# An antibody Fv against the sulfurtransferase-like protein YedF

Our target is YedF, a sulfurtransferase-like selenium metabolism protein from Eubacteriales. Every structure and outcome here comes from computation, not experiment.

Target sequence: MKNESDPKLVILISKDAMGDGSKELGRILIKSYLATLVDLPQTPSHLIFVNAGVFLTAKDSAVLEDLKDLEAKGTRILSCGTCINFFELGEPAVGTVSNMQTISGLMASAERLISL

Starting design: VH: QVQLVQSGAEVKKPGASVKLSCKASGYDFTEYNLHWVRQAPGQSLEWLGWINPDYDMTQYSQKFQDRVTITRDTSARTSYMELSSLRSGDTAVYFCARTAGPGRYNALDYWGKGTLVTVSS VL: DIQMTQSPDSLAVSLGERATINCKSSQSLYFEYLNKNLLAWYQQKPGQPPKVLIYWASTRLSGVPDRFSASGSGTDFTLTISSLQAADVAVYYCHQAYNSTETFGQGTKVEIK

Predicted starting complex, target first:
């Protein structure tokens, strides 16, 4: 049903890359991961971007098309407002700006939380 | 004191590239976005882009995105701006600039003195 | 990129008189998270880099004389110099930082009549 809010899977992305090794490889991996999510049978109810992860929702981000595809499939995309303000990014190109109270609540109530 | 020290004037021919530098002092270079802005003689300010030196992340003006590249060397506390395929309309003073700081307000408080680039045929 | 248009391109004002400069953006600059319009005003004198006067559309930077004021929201913004002084002869620019790609207006030259 298109209008059901289902917080079963929440994914928190706290970096502009996947993993702590090579930055170049980490950026390839986060793009590959998000592109793969679009095609999975179950998409997350929420993608939450905090800290340097908020670069991924900004204009001209390499993952912008993948995120828009996830949003079109019903994933709510949230960017940390404190983080956006810290990095002076302004309005994200995809999703909406959220606060830590909402983000904390979604993390605490998720049936499954994946943290990257 | 925050200082942004820019490289010296350049004279270039059409079709060439130019790479300008902006050396920062008096603050943690990695914590602040550094902007590049140009001004042709008698003309308006044109924003070129910014770099976040910590994450090596850039954003560019749509007008210049195909010709401008902003980089940095964190150990040298220096940002570089390279403009390729120069034409006479690129004759301008090129500034680097920084905001008051993260989470403050989004205005460019600190400016270098600028570097004149002259493109003549 | 957001288009920023200033008016007039130039104006001449007698000493002690009011100068008014307008700036219009192609889309709203209201950033809901901060409850602020992400627009700033700059002054530039010949041979110098620009200097910030106003941020968040209406907040005067510390040290800027109170004859400078600004207002507006959404897409329409105004800078006012209530009593022009000789030191105020300059070009004035509006500037948006609403999203990650920023833009300046074309500038307004203010002269003494």
């Amino acid at each position: 049903m298109k209008n059901e809010s289902d917080p079963k899977l929440v994914i928190l992305i706290s970096k502009d890359a996947m993993g702590d090794g090579s930055k170049e490889l980490g950026r390839i991996l986060i793009k590959s991961y998000l592109a793969t999510l679009v095609d999975l049978p179950q998409t997350p109810s929420h993608l939450i971007f905090v800290n340097a992860g908020v670069f991924l929702t900004a204009k001209d981000s390499a993952v912008l098309e993948d995120l828009k595809d996830l949003e079109a499939k019903g994933t709510r995309i949230l960017s940390c407002g404190t983080c956006i303000n810290f990095f002076e990014l302004g309005e994200p190109a995809v999703g909406t700006v959220s606060n830590m109270q909402t983000i904390s609540g979604l993390m605490a109530s998720a049936e499954r939380l994946i943290s990257l | 004191q925050v200082q942004l020290v820019q490289s010296g004037a350049e004279v270039k021919k059409p079709g060439a590239s130019v790479k300008l530098s902006c050396k920062a002092s008096g603050y943690d270079f990695t914590e602040y976005n550094l902007h590049w802005v140009r001004q042709a003689p008698g003309q308006s300010l044109e924003w070129l882009g910014w770099i976040n030196p910590d994450y090596d992340m850039t954003q560019y003006s749509q007008k210049f995105q195909d010709r401008v590249t902003i980089t940095r060397d964190t150990s040298a506390r220096t940002s570089y701006m390279e403009l390729s395929s120069l034409r006479s309309g690129d004759t301008a003073v090129y500034f680097c600039a920084r905001t008051a700081g993260p989470g403050r307000y989004n205005a460019l408080d600190y400016w270098g003195k600028g570097t004149l680039v002259t493109v003549s045929s | 990129d957001i288009q920023m248009t200033q008016s007039p391109d130039s104006l001449a004002v007698s000493l002690g008189e009011r100068a008014t400069i307008n700036c219009k953006s192609s889309q709203s600059l209201y950033f809901e998270y901060l409850n602020k319009n992400l627009l700033a005003w700059y002054q530039q004198k010949p041979g110098q880099p620009p200097k910030v006067l106003i941020y968040w559309a209406s907040t005067r930077l510390s040290g800027v004389p109170d004859r400078f004021s600004a207002s507006g929201s959404g897409t329409d913004f105004t800078l006012t110099i209530s009593s022009l002084q000789a030191a105020d002869v300059a070009v004035y620019y509006c500037h948006q930082a609403y999203n990650s790609t920023e833009t300046f207006g074309q500038g307004t030259k203010v002269e003494i009549k």

Numbering is sequential along each chain. Binder residues are marked VH or VL, and unmarked residues are the target's.

The starting design lays CDR-H2 against a hydrophobic helical patch formed by A52, F55 and F87. VH N33, W50 and T99 meet the stretch from F87 to L89, while CDR-L1 and CDR-L3 cover its continuation through E91 and reach V97. Each variant is built on, and compared with, the current lead, initially this design.

## Around K59 and the CDR-L1 surface

With VH Q59R and VH N106K, is binding tightened or loosened? Prediction: greatly loosened.

In the lead, VH Q59 in CDR-H2 hydrogen-bonds to the K59 backbone, and VH N106 in CDR-H3 grazes E88. With both longer, positive side chains, the model cannot place the binder reliably, leaving no contacts to explain why.

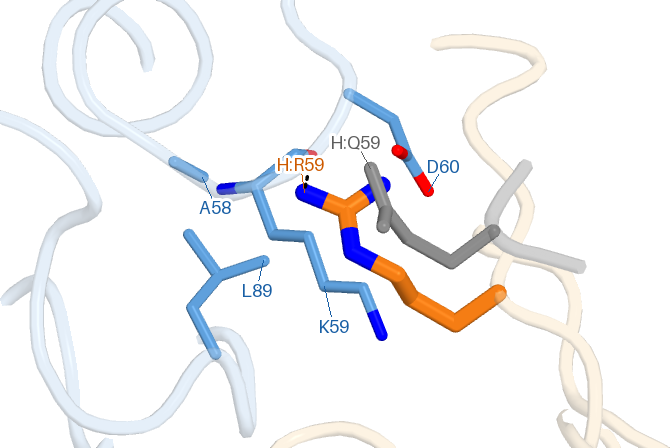
VH Q59R near A58, K59, D60 and L89, with the old side chain gray, the new one orange and target residues blue. Throughout, dashed lines are the polar contacts of just the one model drawn; the text follows the consensus of the predictions, so the two can differ.

Would VL Y33H and VL A97N make the binder hold more firmly? Prediction: no, far less firmly.

VL Y33 in CDR-L1 rests against G81 and V97 and hydrogen-bonds to T82, whereas VL A97 in CDR-L3 makes no lasting contact. The variant has no dependable pose, so we cannot tell which mutation is responsible.

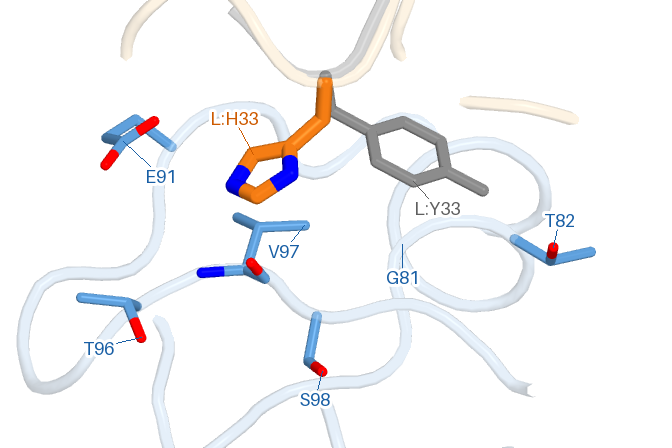
VL Y33H, laid onto the earlier design's pose, near G81, T82 and V97.

Does VL L38F tend to improve or spoil binding? Prediction: it tends to improve it.

The leucine in CDR-L1 has no steady contact, and the phenylalanine only brushes N85. Elsewhere, the VH G103 backbone gains a hydrogen bond to N85, and VH H35 and N33 engage E88 in place of VH T99. The larger ring may therefore help indirectly, by settling neighbouring loops. This variant becomes the current lead.

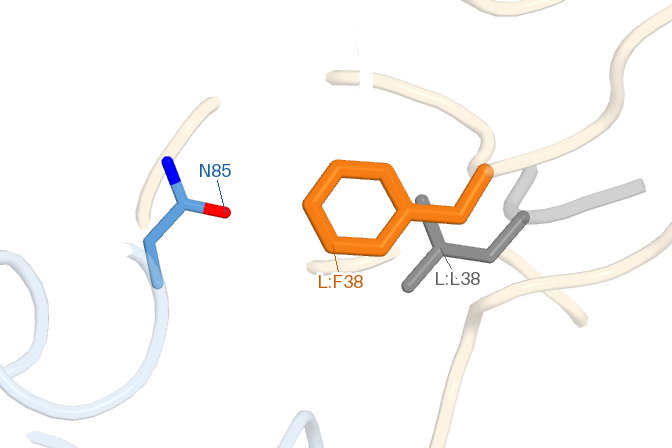
VL L38F beside N85.

Up, down or flat: how do VL F31N and VL L34E affect binding? Prediction: sharply down.

These CDR-L1 residues provide nonpolar packing, VL F31 against G90 and V97 and VL L34 against N85. Both replacements hydrogen-bond to N85, while VH G103 and N106 lose their bonds to it. Polar groups here may compete with CDR-H3 while sacrificing hydrophobic cover.

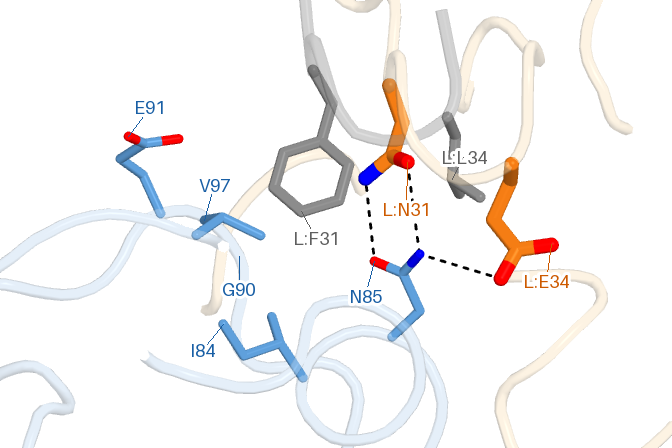
VL F31N and VL L34E near N85, G90 and V97.

With VH N106K and VL F31N, does the grip tighten or loosen? Prediction: it loosens greatly.

The pair removes an amide bonded to N85 and the ring lying on G90 and V97, and no trustworthy pose emerges. Each mutation has now appeared in two heavy losses, which makes both suspect, although neither has been tested alone.

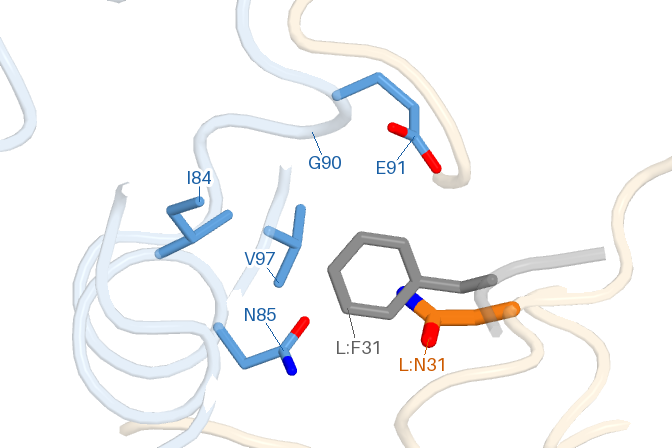
VL F31N near N85, G90 and V97.

## CDR-H2 and the F55 patch

Would the binder hold more firmly with VH M57Y and VL Y33H? Prediction: no, less firmly.

VH M57 lies against D16 and F55. The tyrosine keeps F55 and reaches L89 and the K59 backbone. VL H33 preserves the hydrogen bonds to T82 but covers less surface, and the bond from VH G103 to N85 disappears. With gains and losses mixed, the contacts give no clear cause.

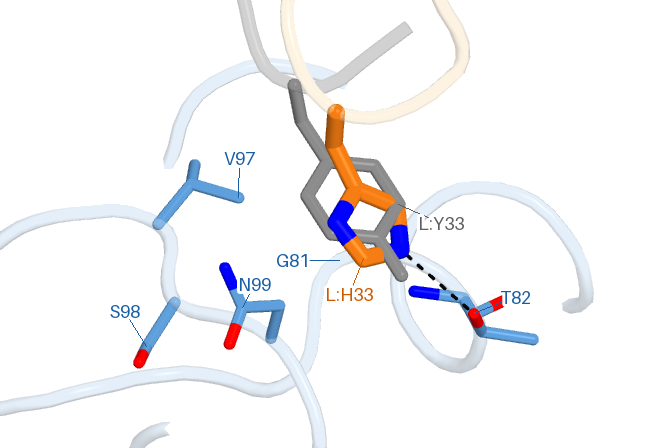
VL Y33H near G81, T82, V97 and N99.

Do VH Y55F and VL F31L improve binding or spoil it? Prediction: they tend to spoil it.

Without its hydroxyl, VH residue 55 still sits against A52, F55 and F87. The smaller VL L31 keeps G90 but trades V97 for E91. Hydrogen bonds from VH N106 to N85 and VL Y33 to T82 also go, so a subtle shift in seating may be the cost.

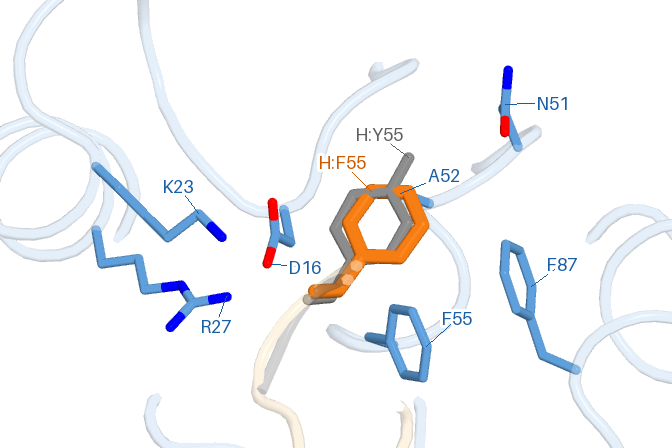
VH Y55F among R27, A52, F55 and F87.

Is binding up, down or flat with VH N52M and VL F38Y? Prediction: far down.

VH N52 touches F55, and methionine adds F87. VL Y38 skims G90 as well as the N85 that phenylalanine brushes. These added contacts do not explain the loss, and they remind us that touching more need not mean fitting better.

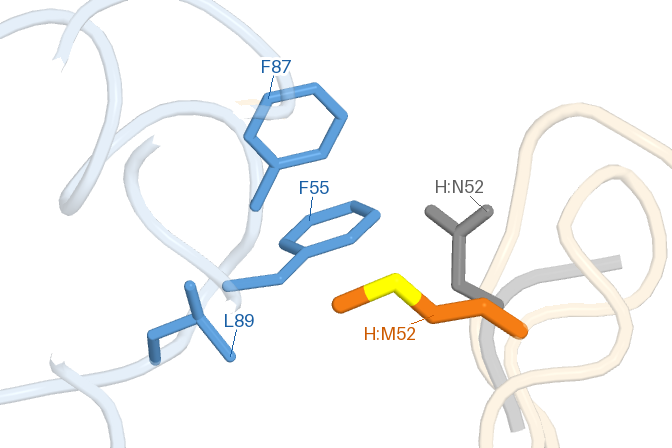
VH N52M near F55, F87 and L89.

## Around E88, K59 and V97

Do VH M57Y and VL E102R tighten or loosen binding? Prediction: they tighten it.

VL E102 in CDR-L3 puts a negative charge near the equally negative E88. Arginine removes that repulsion and hydrogen-bonds to the E88 backbone. VH Y57 gives up methionine's contact with D16 but keeps F55 and bonds to its backbone. Because VH M57Y also appears in a weaker variant, charge reversal is the likelier contributor, though it is not isolated. Both mutations enter the current lead.

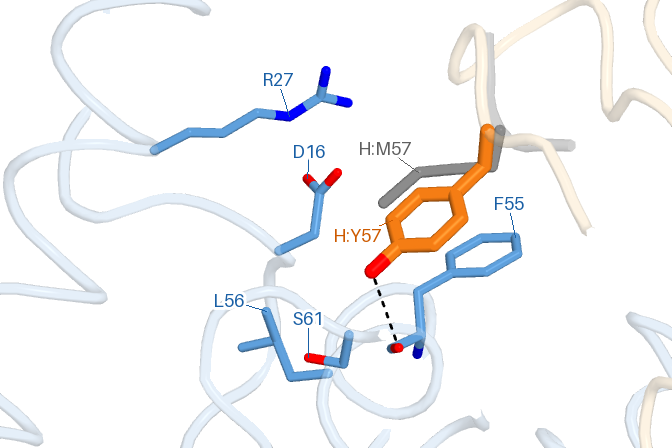
VH M57Y near D16, R27 and F55.

If the lead takes on VH Q59R and VL Y33H, does it hold more firmly? Prediction: yes, more firmly.

VH Q59 now touches K59 and bonds to D60, whereas arginine bonds to the K59 backbone. VL H33 retains only V97 from the tyrosine's broad footprint. Meanwhile, VH N33 and H35 regain E88, and VH Y57 bonds to D16, which may outweigh the losses. Both mutations appear in earlier setbacks, so their value seems to depend on context. Both are carried forward.

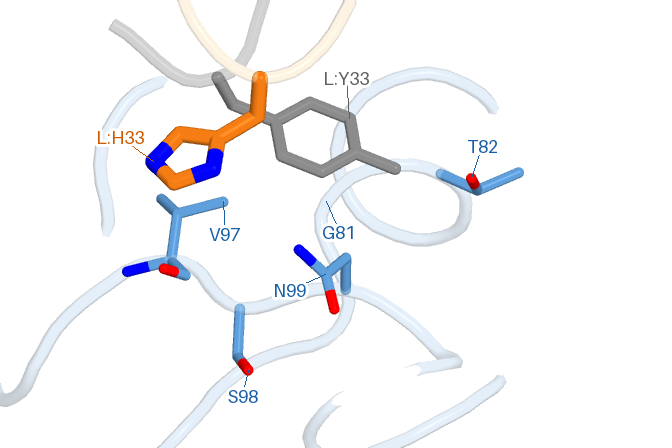
VL Y33H near G81, T82, V97 and N99.

Are VH R59S and VL L34R likely to improve or spoil binding? Prediction: they spoil it considerably.

The short serine bonds to D60 instead of the K59 backbone. VL R34 keeps leucine's contact with N85 and adds a hydrogen bond, but VH N33 and H35 let go of E88. Both charges have now accompanied large losses at VL 34, suggesting a preference for nonpolar packing, though each comes with a second mutation.

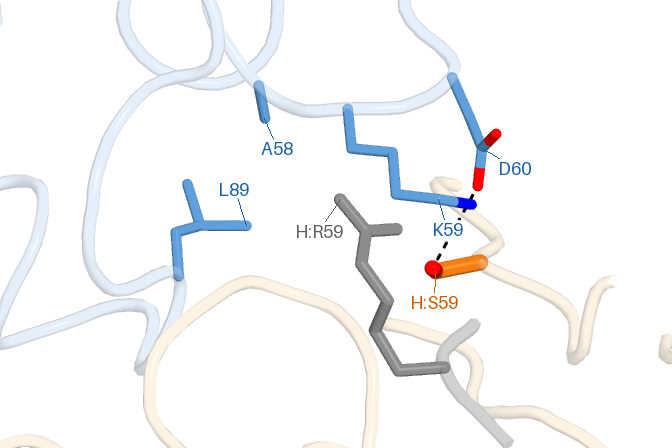
VH R59S near A58, K59, D60 and L89.

## The N85 to L89 stretch and its neighbouring patch

Up, down or flat for VH N33D with VL Y98F? Prediction: steeply down.

VH N33 in CDR-H1 bonds to the F87 backbone and lies against E88, while VL Y98 only grazes G90 and E91. The variant cannot be placed with confidence. Aspartate plausibly hurts by removing a hydrogen-bond donor and bringing negative charge beside E88, but a role for the lost VL hydroxyl cannot be excluded.

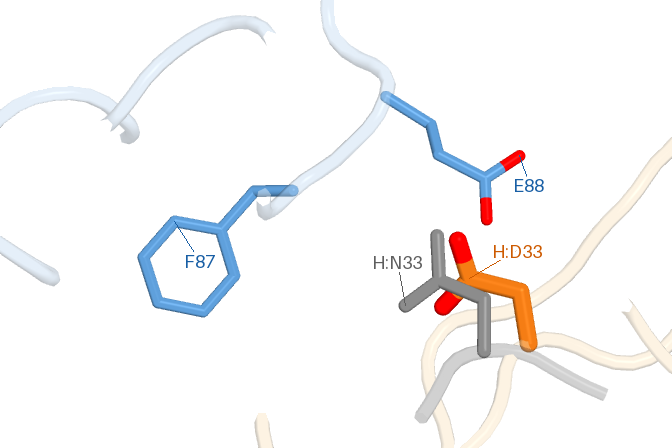
VH N33D beside F87 and E88.

With VH N106Y and VL R102K, is binding tighter or looser? Prediction: looser.

VH N106 bonds to both the side chain and the backbone of N85. Tyrosine bonds to the backbones of N85 and F86 but drops the side-chain bond, and VH R104 loses its own bond to N85. VL K102 preserves the salt bridge that arginine now makes with E88. Disturbance around N85 thus seems the likelier cause.

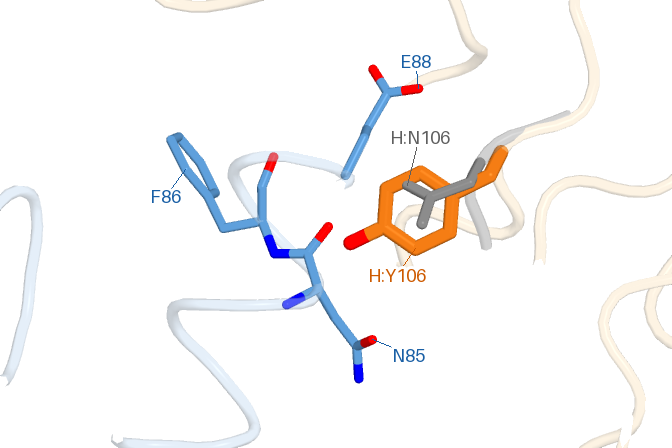
VH N106Y near N85, F86 and E88.

Would VH W50Y and VH R104Y give a firmer hold? Prediction: no, a much weaker one.

VH W50 in CDR-H2 presses against L89. The smaller tyrosine bonds to the F87 backbone instead, and VH Y57 shifts from D16 to L89. In CDR-H3, VH Y104 keeps arginine's contacts with N85 and F86. Losing the broad tryptophan ring is the more visible change, though the pair cannot be separated.

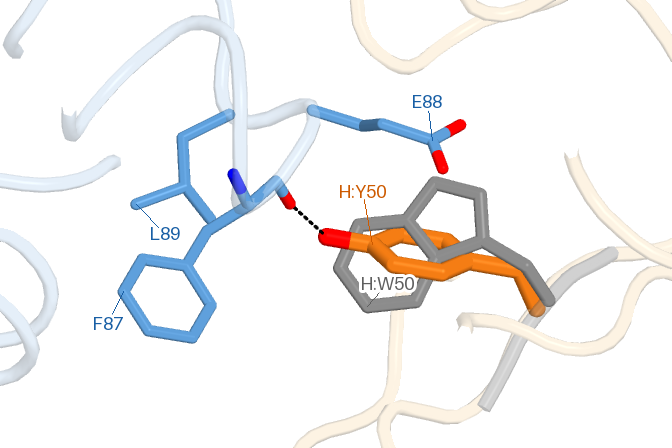
VH W50Y near F87, E88 and L89.

Does VH Y55R tend to improve binding or spoil it? Prediction: it tends to spoil it.

Tyrosine nestles against A52, F55 and F87, with its backbone bonded to R27. Arginine keeps only F55 and forms a salt bridge with D16, while neighbouring VH N52 and D54 lose contacts too. This single mutation suggests that a salt bridge cannot repay the loss of a well-seated ring.

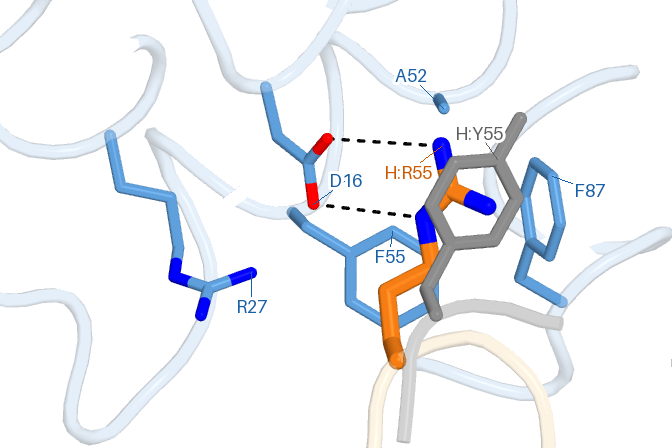
VH Y55R near D16, A52, F55 and F87.

## What the target asks of a binder

The best design carries VH M57Y and Q59R with VL Y33H, L38F and E102R. It is predicted to bind far better than the start, with a confidently modelled interface.

Final design: VH: QVQLVQSGAEVKKPGASVKLSCKASGYDFTEYNLHWVRQAPGQSLEWLGWINPDYDYTRYSQKFQDRVTITRDTSARTSYMELSSLRSGDTAVYFCARTAGPGRYNALDYWGKGTLVTVSS VL: DIQMTQSPDSLAVSLGERATINCKSSQSLYFEHLNKNFLAWYQQKPGQPPKVLIYWASTRLSGVPDRFSASGSGTDFTLTISSLQAADVAVYYCHQAYNSTRTFGQGTKVEIK

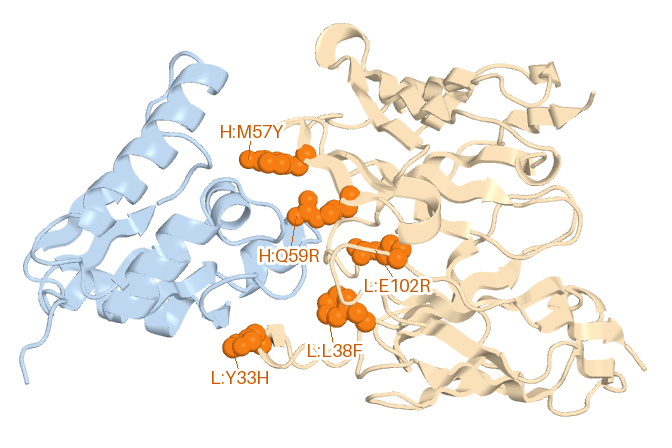
The whole final complex, with the target pale blue, the binder pale orange and side chains that differ from the start as orange spheres.

The predictions favor an aromatic CDR-H2, with VH Y55 on the A52, F55 and F87 patch, VH Y57 beside D16 and F55, and VH W50 on L89. Around N85 and E88 they favor compact hydrogen-bonding side chains at VH N33, H35 and N106, plus a positive charge at VL 102. In CDR-L1 they favor nonpolar support, with VL F31 against V97 and VL L34 and F38 beside N85. VH R59 and VL H33 suit this combination but are not dependable gains everywhere.

The predictions discourage negative charge near E88, arginine at VH 55, longer side chains at VH 106 and polar replacements at VL 31 and 34. Most of that evidence comes from paired mutations, so it is firmest for the two tested alone: the predictions favor phenylalanine over leucine at VL 38, and tyrosine over arginine at VH 55.